Mutating a nanobody against a Geothrix antibiotic biosynthesis monooxygenase family protein

The target, an antibiotic biosynthesis monooxygenase family protein from Geothrix: MSDVFLDPSREPGLYFLHDCFVVPEADRAAFTDRMEQNLAFIRTLPGFRGHLVLEQRDGASTFNLVTLAAWASREAYGDAGRQVRTHYQRLGFDLPAALKRWGVEMVRGTYQARRPQDFPAV

The starting nanobody, numbered sequentially rather than by an antibody scheme: DVQLVESGGGVVQPGGSLRLSCVASGYNISYNSNGWYRQAPGKEREKVAHIQLSSITNYADSAKGRFTISRDESKNTVYLQMNSLRPEDTAAYYCRANDFFADDGYWGQGTLVTVSS

Folding the sequences together gives this model.
């Protein structure tokens, strides 16, 4: 029985998309609705391995909402990204315009798990 | 076809300024993250500055306070304003774009910056 959601030691090819947001209160519902629709789409794509949405409860971070999505590989992430682009085009959804309209700030990064052999000895 | 064309390089004395431009064609810079990299002779290419979709910027320690990345969406152009230039800033400067959706990367041909007395 496994209760590990994601285990990079068992799946070293996992490729992570990490988004950090500052979401103003006034437009949080609209932003969240779009985010949930996008999640529903990406869950159907090959290589999707999981998604976390994390909300700030307290602390020093300027970001009040953070997401993490995992893909089986860099290739799966790239293929999914191209499908998301087509999906936005089909919907007529303009993300830069929406972020400006909602006053949302966004930082996106991609990551892979740090492996012990990639570190110099301390 | 995606194409990035840099310009604005040249020879300048220490303490001088230059503004580099990167004109993009074949894609919309409003959707993409954009950056400037540099490579001095015999060294690895290094990131200098980066601008995110929502205009959040990041700078290498060596560039902070002296360099400013910006963009003009109406001209599909990314800029690097370089002030207080030093001899160690001498390098070929490259424009980089990453596709927001797939993170596919594109490079320009480079523009040479020489800082010397």
């Amino acid at each position: 029985m496994s209760d590990v959601f994601l285990d990079p030691s068992r799946e070293p090819g996992l490729y992570f998309l990490h988004d950090c947001f500052v979401v103003p209160e006034a437009d949080r519902a609209a932003f969240t609705d779009r985010m949930e629709q996008n999640l529903a789409f990406i869950r159907t794509l090959p290589g999707f391995r999981g998604h976390l949405v994390l909300e700030q409860r307290d602390g020093a971070s300027t970001f009040n909402l953070v997401t993490l999505a995992a893909w089986a590989s860099r290739e799966a992430y790239g293929d999914a990204g191209r499908q998301v682009r087509t999906h936005y085009q089909r919907l007529g959804f303009d993300l830069p315009a929406a972020l400006k309209r909602w006053g949302v700030e966004m930082v996106r990064g991609t990551y892979q798990a740090r492996r012990p052999q990639d570190f110099p000895a301390v | 076809d995606v194409q990035l064309v840099e310009s604005g390089g040249g020879v300048v004395q220490p303490g001088g300024s230059l503004r580099l431009s990167c004109v993009a064609s074949g894609y919309n810079i409003s959707y993409n993250s954009n950056g400037w990299y540099r490579q001095a002779p015999g060294k690895e290419r290094e990131k200098v500055a980066h601008i995110q979709l929502s205009s959040i910027t990041n700078y290498a320690d060596s560039a902070k306070g002296r360099f400013t990345i910006s963009r003009d969406e109406s001209k599909n152009t990314v800029y690097l304003q370089m002030n207080s230039l030093r001899p160690e800033d001498t390098a070929a400067y490259y424009c980089r774009a990453n596709d927001f959706f797939a993170d596919d990367g594109y490079w320009g041909q480079g523009t040479l910056v020489t800082v010397s007395s």

None of these binders was made or tested; all structures and binding effects are predictions.

Round 1. In our computational screen, L53→I with D103→G was predicted to strengthen binding. In CDR2, L53 had rested against target L95, P96 and L99, whereas isoleucine kept only P96. In CDR3, glycine retained the backbone hydrogen bond to target R74 but lost aspartate's bond to T110. Binder Y31 left target F93 and L95 to hydrogen-bond with D94, and binder I56 reached target E105. These contacts did not clearly explain the gain. The double mutant became the parent sequence.

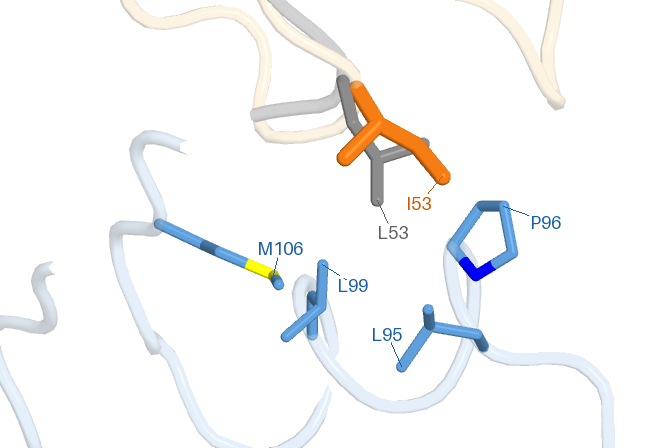
L53→I near target L95, P96, L99 and M106, with the old side chain gray, the new one orange and target residues blue. Only one of the repeated predictions is pictured each time, with dashes for its possible hydrogen bonds; the description keeps to bonds found in a majority of the models.

Round 2. Once S54→T, F100→V and F101→Y were made, the binder was expected to grip the target about as tightly as the parent sequence. T54 in CDR2 kept serine's contacts and added target L99. In CDR3, the smaller V100 lost target L95 and M106 but held R108, while Y101 stayed against the helix bearing G81, V84, R85 and Y88 and reached L95. Gains and losses may have balanced, and the mutations were not kept.

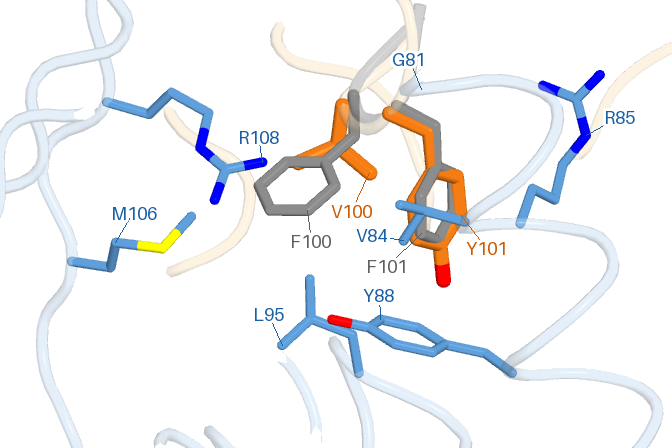
F101→Y and F100→V with target G81, V84, R85, Y88, L95, M106 and R108.

Round 3. Following D99→R and D104→P, the binder was predicted to bind much less tightly, and it could not be placed reliably on the target. These CDR3 aspartates had formed salt bridges, D99 with target R85 and D104 with R74 and R82. Arginine probably brought repulsion, while proline removed a charge and constrained the loop. The parent sequence stayed.

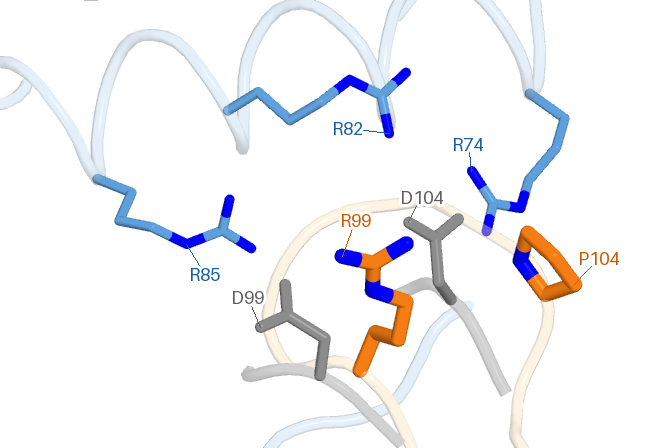
D99→R and D104→P, overlaid on the parent's pose, near target R74, R82 and R85.

Round 4. The combination of Y31→L, F100→Y and F101→Y was predicted to weaken binding greatly, leaving no dependable model of the complex. Leucine in CDR1 could not supply Y31's hydrogen bond to target D94, and Y100 brought a hydroxyl to a site lined partly by nonpolar target L95 and M106. Either may have hurt, as Y101 had been accommodated in round 2. All were discarded.

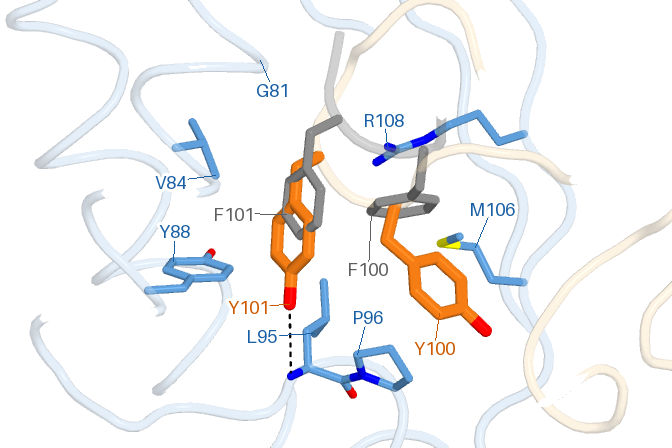
F101→Y and F100→Y near target V84, Y88, L95, M106 and R108.

Round 5. With F100→V and F101→Y in place, the modelled grip was about as tight as that of the parent sequence. Valine again kept the backbone hydrogen bond to target R108 while giving up L95 and M106, though binder I53 now touched M106. Tyrosine made the same helix contacts as phenylalanine. Since this was round 2 without S54→T, that threonine had evidently mattered little. The parent sequence was retained.

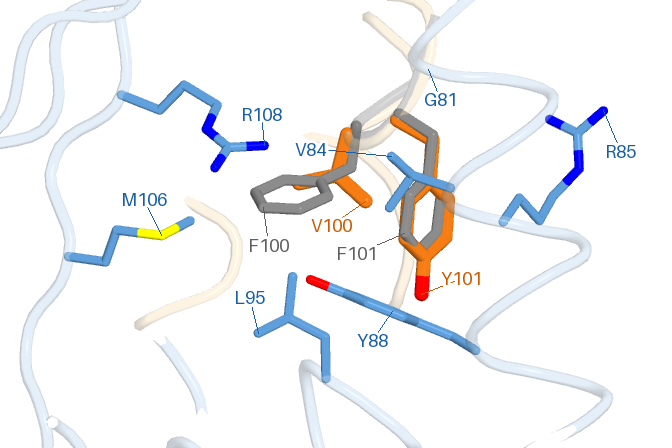
F101→Y and F100→V beside target G81, V84, R85, Y88, L95, M106 and R108.

Round 6. Following S54→N, F101→Y and D104→E, predicted binding was far weaker. N54 lost serine's hydrogen bond to the backbone of target M106, while Y101 kept its helix contacts. E104 paired with target R82 but no longer R74, and the backbones of binder A102 and G103 also released R74. Keeping the charge was apparently not enough: the longer acid may have displaced the loop, although N54 could share the blame. The variant was dropped.

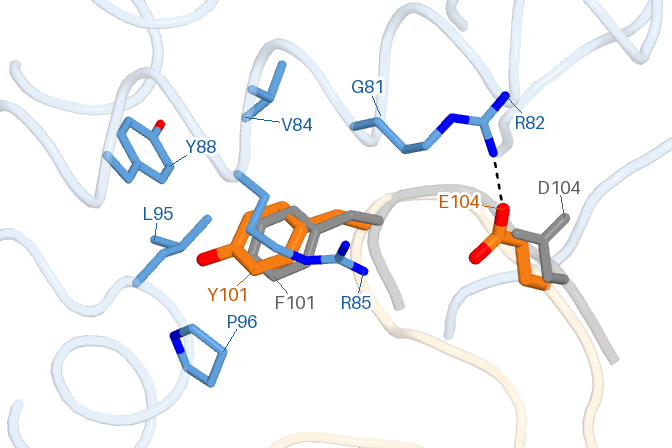
F101→Y and D104→E with target G81, R82, V84, R85 and Y88.

Round 7. In the screen, I53→L with F101→Y was predicted to weaken binding. The restored leucine touched target L99 and M106 as well as P96, and Y101 matched phenylalanine's contacts. However, the Y31 bond to target D94 and the I56 contact with target E105, both acquired in round 1, disappeared. This suggested that isoleucine helped by positioning other binder residues, although it was not tested alone. The parent sequence kept I53.

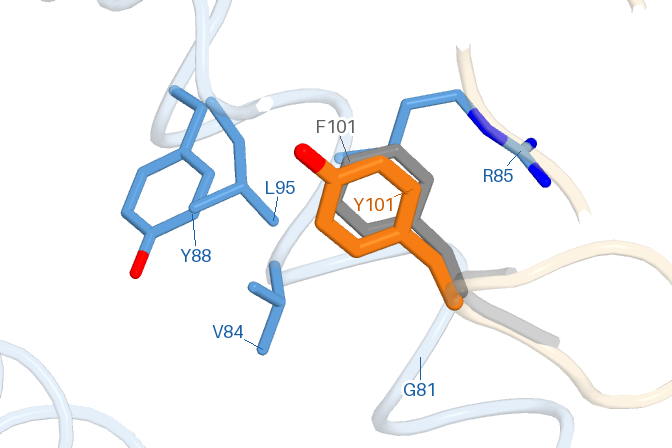
F101→Y against target G81, V84, R85, Y88 and L95.

Round 8. Once S54→D and D104→Y were made, the binder was expected to grip far more loosely, and no trustworthy binding position emerged. Aspartate put a negative charge where serine had lain beside target E105, inviting repulsion. Tyrosine could not replace the salt bridges from D104 to target R74 and R82. Either could account for the loss, and neither was kept.

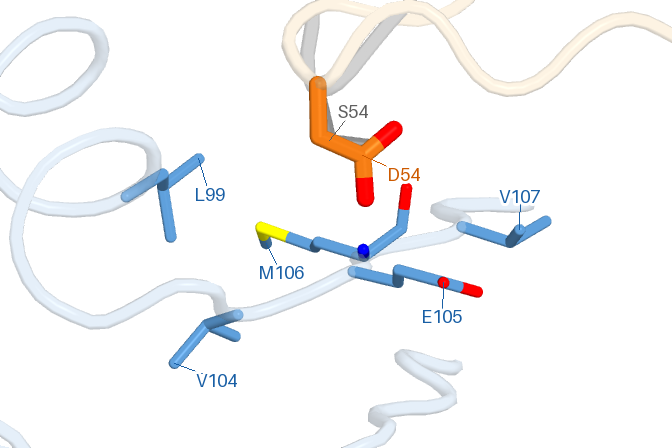
S54→D, overlaid on the parent's pose, near target L99, V104, E105, M106 and V107.

Round 9. After F100→H, F101→Y and D104→G, the binder was predicted to bind much less tightly, with its placement uncertain. Histidine put a smaller, polar ring where phenylalanine had met target L95, M106 and R108. Glycine removed the acid facing target R74 and R82. Because every variant lacking D104 had fared badly, that loss was the leading suspect. The parent sequence was unchanged.

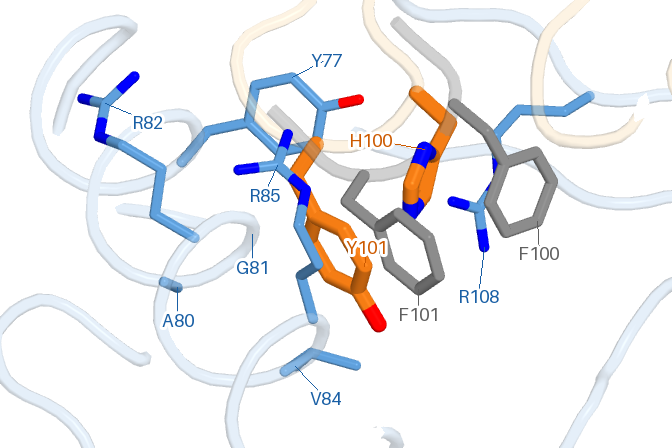
F101→Y and F100→H, overlaid on the parent's pose, near target G81, R82, V84, R85 and R108.

Round 10. The screen predicted that Y31→R with G103→P would weaken binding sharply, and it gave no credible arrangement of the complex. Arginine replaced a ring that had rested on target P96 and hydrogen-bonded to D94. Proline, which is rigid and lacks an amide hydrogen, may have distorted the backbone where G103 had bonded to target R74. Both were rejected.

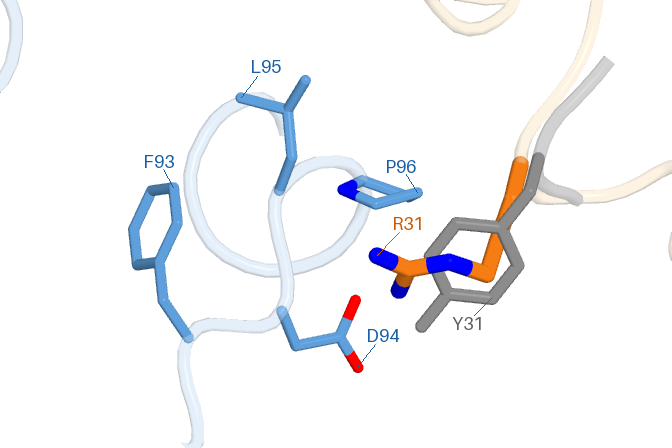
Y31→R, overlaid on the parent's pose, near target F93, D94, L95 and P96.

Round 11. With Q52→I and A102→Q, the expected grip was far looser than the parent's, and the binder found no well-defined position. Q52 in CDR2 had touched target V107 and hydrogen-bonded to the backbone of R108, a bond that isoleucine's side chain could not make. A102 in CDR3 had sat close against target G78 and R82, where glutamine may have been too long. Neither was carried forward.

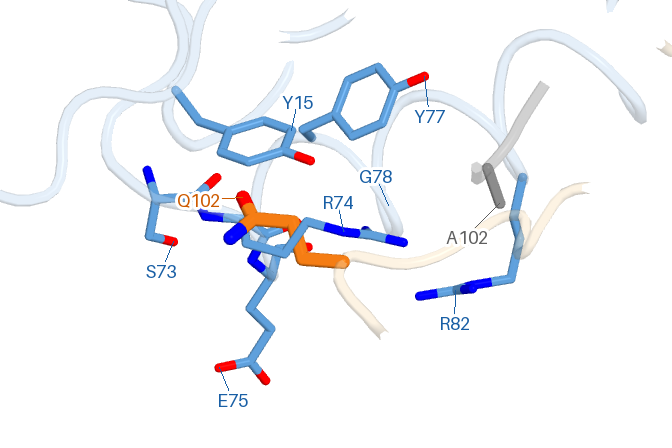
A102→Q, overlaid on the parent's pose, near target R74, Y77, G78 and R82.

Round 12. Following N28→S, S54→T and A102→T, the binder was predicted to bind about as tightly as the parent sequence. Position 28 in CDR1 made no lasting target contact with either residue. T54 again kept the bond to target M106 and reached L99. T102 retained its backbone bond to target R74 and its contact with R82, exchanging G78 for G81. These modest changes seemed tolerated but were not adopted.

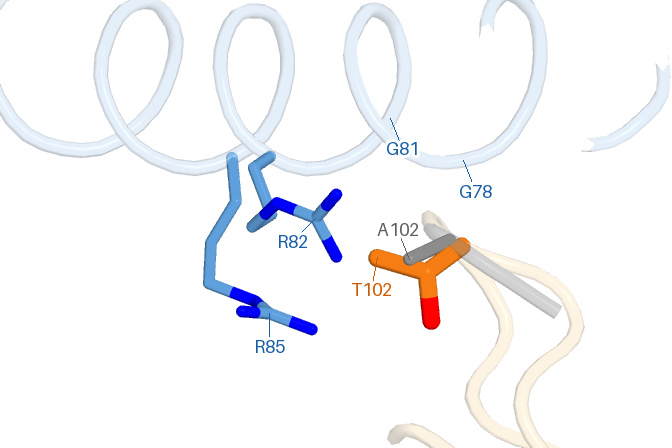
A102→T beside target G78, G81, R82 and R85.

Round 13. In our computational screen, Q52→E with F100→H was predicted to strengthen binding. H100 preserved phenylalanine's contacts with target L95, M106 and R108 and added a further hydrogen bond to R108. E52 stayed against target V107 but lost its bond to the R108 backbone. The histidine bond, or an extra negative charge near that arginine, may have helped; the two were not separated. This variant became the parent sequence.

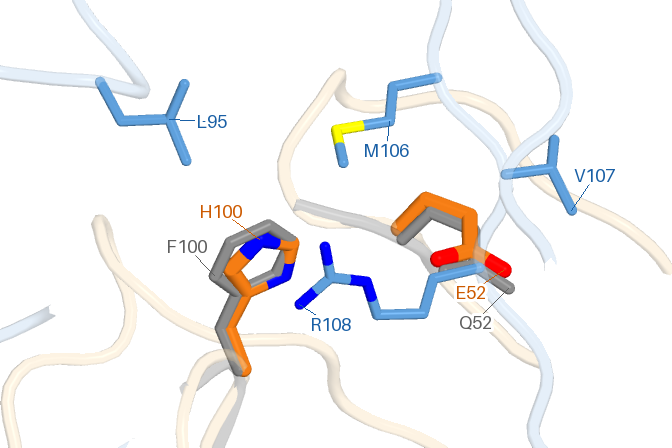
F100→H and Q52→E with target L95, M106, V107 and R108.

Round 14. Once D99→E and F101→I were made, the binder was expected to grip much more loosely, and its position could not be settled. Glutamate kept the charge but may have been too long to reproduce D99's salt bridge to target R85. Isoleucine lacked the flat ring that had covered target G81, V84, R85, Y88 and L95. The parent sequence stayed.

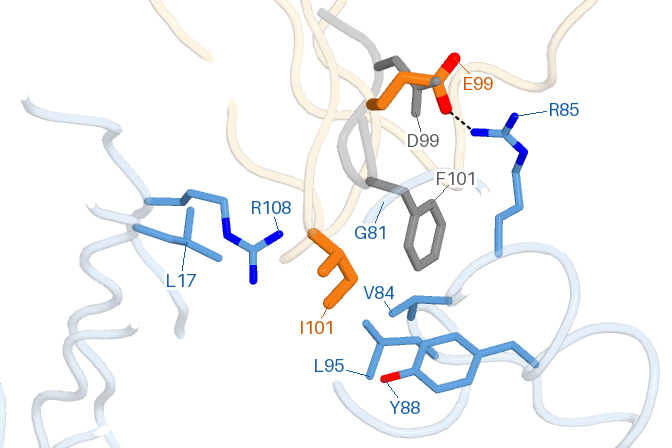
F101→I and D99→E near target G81, V84, R85, Y88, L95 and R108.

Round 15. Following Y31→V and A102→L, predicted binding was far weaker. V31 touched target P96 and K100 but lost D94. L102 left target R74, G78 and R82 for W71, Y77, A80, G81 and V84. The G103 bond to target R74 and the D104 salt bridge to target R82 also broke. Leucine's bulk may have pulled CDR3 out of place, trading polar anchors for less useful contacts. Both mutations were discarded.

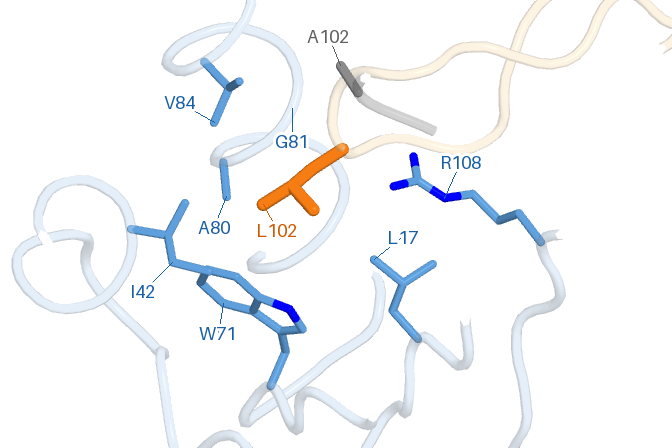
A102→L, with the parent overlaid on the new pose, near target W71, A80, G81 and V84.

Round 16. The pair F101→Y and A102→D was predicted to leave binding roughly unchanged. D102 kept alanine's contacts and added salt bridges to target R82 and R85, while Y101 held the helix but lost L95. Binder I53 also lost target L95, and Y31 made less contact with target D94. These losses, or the cost of stripping water from charged groups, may have offset the new bridges. The parent sequence was retained.

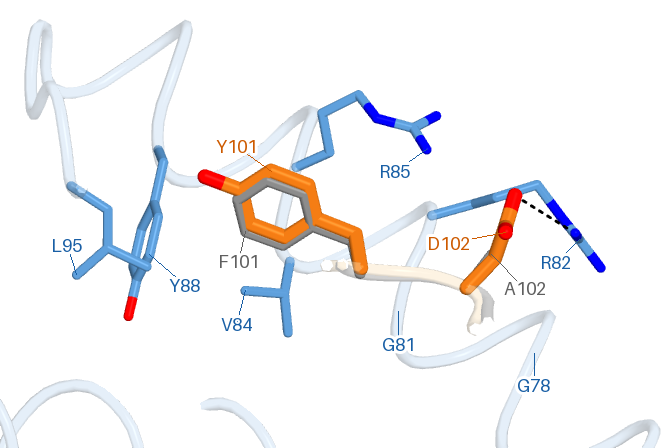
F101→Y and A102→D with target G78, G81, R82, V84, R85, Y88 and L95.

Round 17. With Y31→R and F101→I, the binder was expected to grip far more loosely, and no reliable complex was obtained. The mutations removed the ring beside target D94 and P96 and the ring against the helix from G81 to Y88. Each had appeared in an earlier poor variant, suggesting that aromatic shape mattered at one or both sites. Neither was kept.

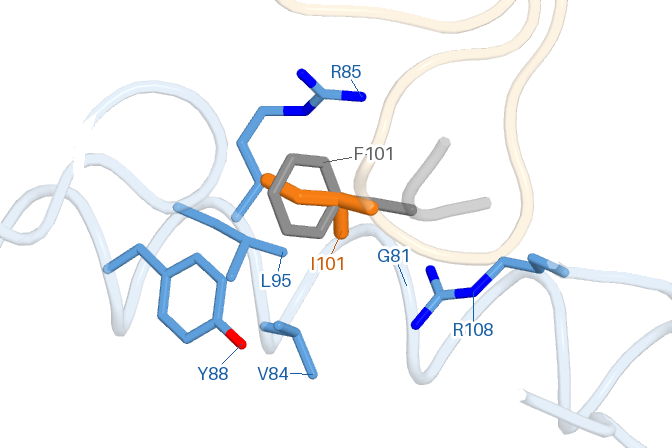
F101→I near target G81, V84, R85, Y88, L95 and R108.

Round 18. Following S30→R, I56→V and F101→Y, the binder was predicted to bind more tightly. S30 in CDR1 had only grazed target P96; arginine lay against it and formed a salt bridge with D94. V56 and Y101 kept their predecessors' contacts. Binder E52 regained the bond to the target R108 backbone and I53 exchanged target P96 for L99, while G103 released target R74. The new salt bridge was a plausible, though not isolated, cause. All three mutations entered the parent sequence.

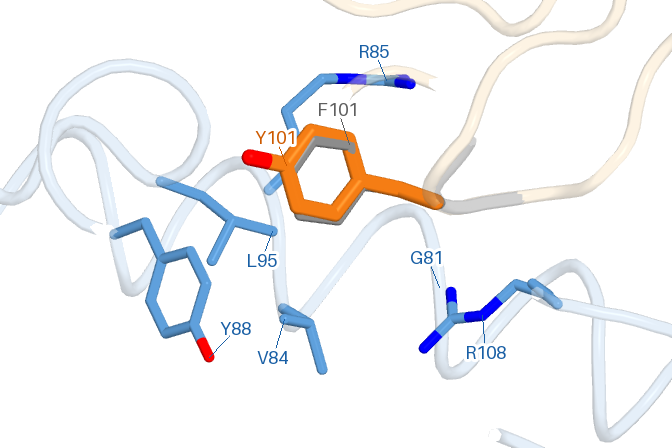
F101→Y with target G81, V84, R85, Y88, L95 and R108.

Round 19. In the screen, E52→L with V56→I was predicted to weaken binding greatly, leaving the binder's placement unresolved. Isoleucine at 56 had sat comfortably against target E105 and V107 in earlier parents, so leucine was the likelier cause. As in round 11, a nonpolar side chain at 52 could not hydrogen-bond to the target R108 backbone. The parent sequence was kept.

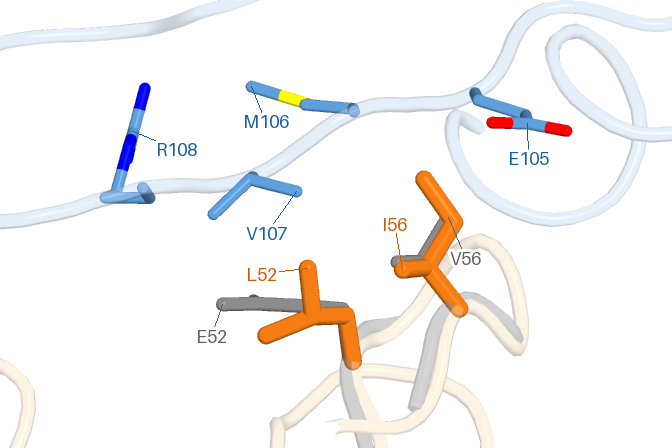
E52→L and V56→I, overlaid on the parent's pose, near target E105, M106, V107 and R108.

The best design came from round 18 and carried S30→R, Q52→E, L53→I, I56→V, F100→H, F101→Y and D103→G. It was predicted to bind far better than the starting nanobody, with a confidently modelled interface.

Its sequence: DVQLVESGGGVVQPGGSLRLSCVASGYNIRYNSNGWYRQAPGKEREKVAHIEISSVTNYADSAKGRFTISRDESKNTVYLQMNSLRPEDTAAYYCRANDHYAGDGYWGQGTLVTVSS

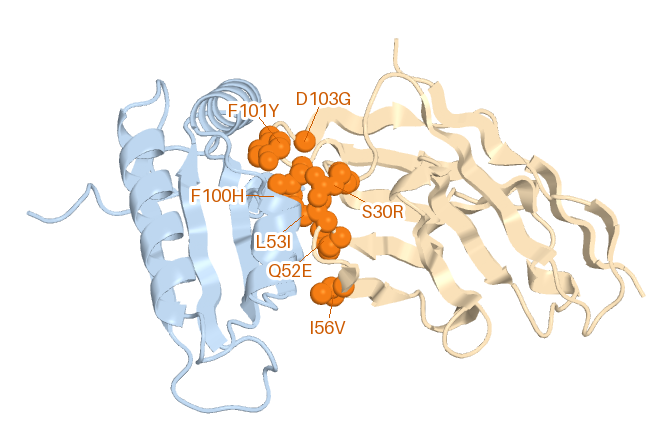
The final complex, with the target pale blue, the binder pale orange and side chains that differ from the start as orange spheres.

For this target, the predictions favored a CDR3 with short acids at 99 and 104, facing target R85 and R82, and phenylalanine or tyrosine at 101, lying along the helix from G81 to Y88. Binder position 102 suited a compact residue such as alanine, threonine or aspartate. At 100, histidine offered both a ring against target M106 and hydrogen bonding to R108.

Along the target strand from E105 to R108, they favored glutamate or glutamine at binder position 52, serine or threonine at 54 to bond with the M106 backbone, and valine or isoleucine at 56. Near target L95 and L99, isoleucine appeared preferable to leucine at 53. In CDR1, arginine at 30 complemented target D94, while tyrosine at 31 covered P96.

The changes to avoid were those that accompanied large predicted losses: replacing binder D99 or D104, even with glutamate; removing the ring at 31 or 101; and introducing a nonpolar residue at 52, asparagine or aspartate at 54, glutamine or leucine at 102, or proline at 103. Because every mutation was tried alongside others, these preferences remained inferences from combinations.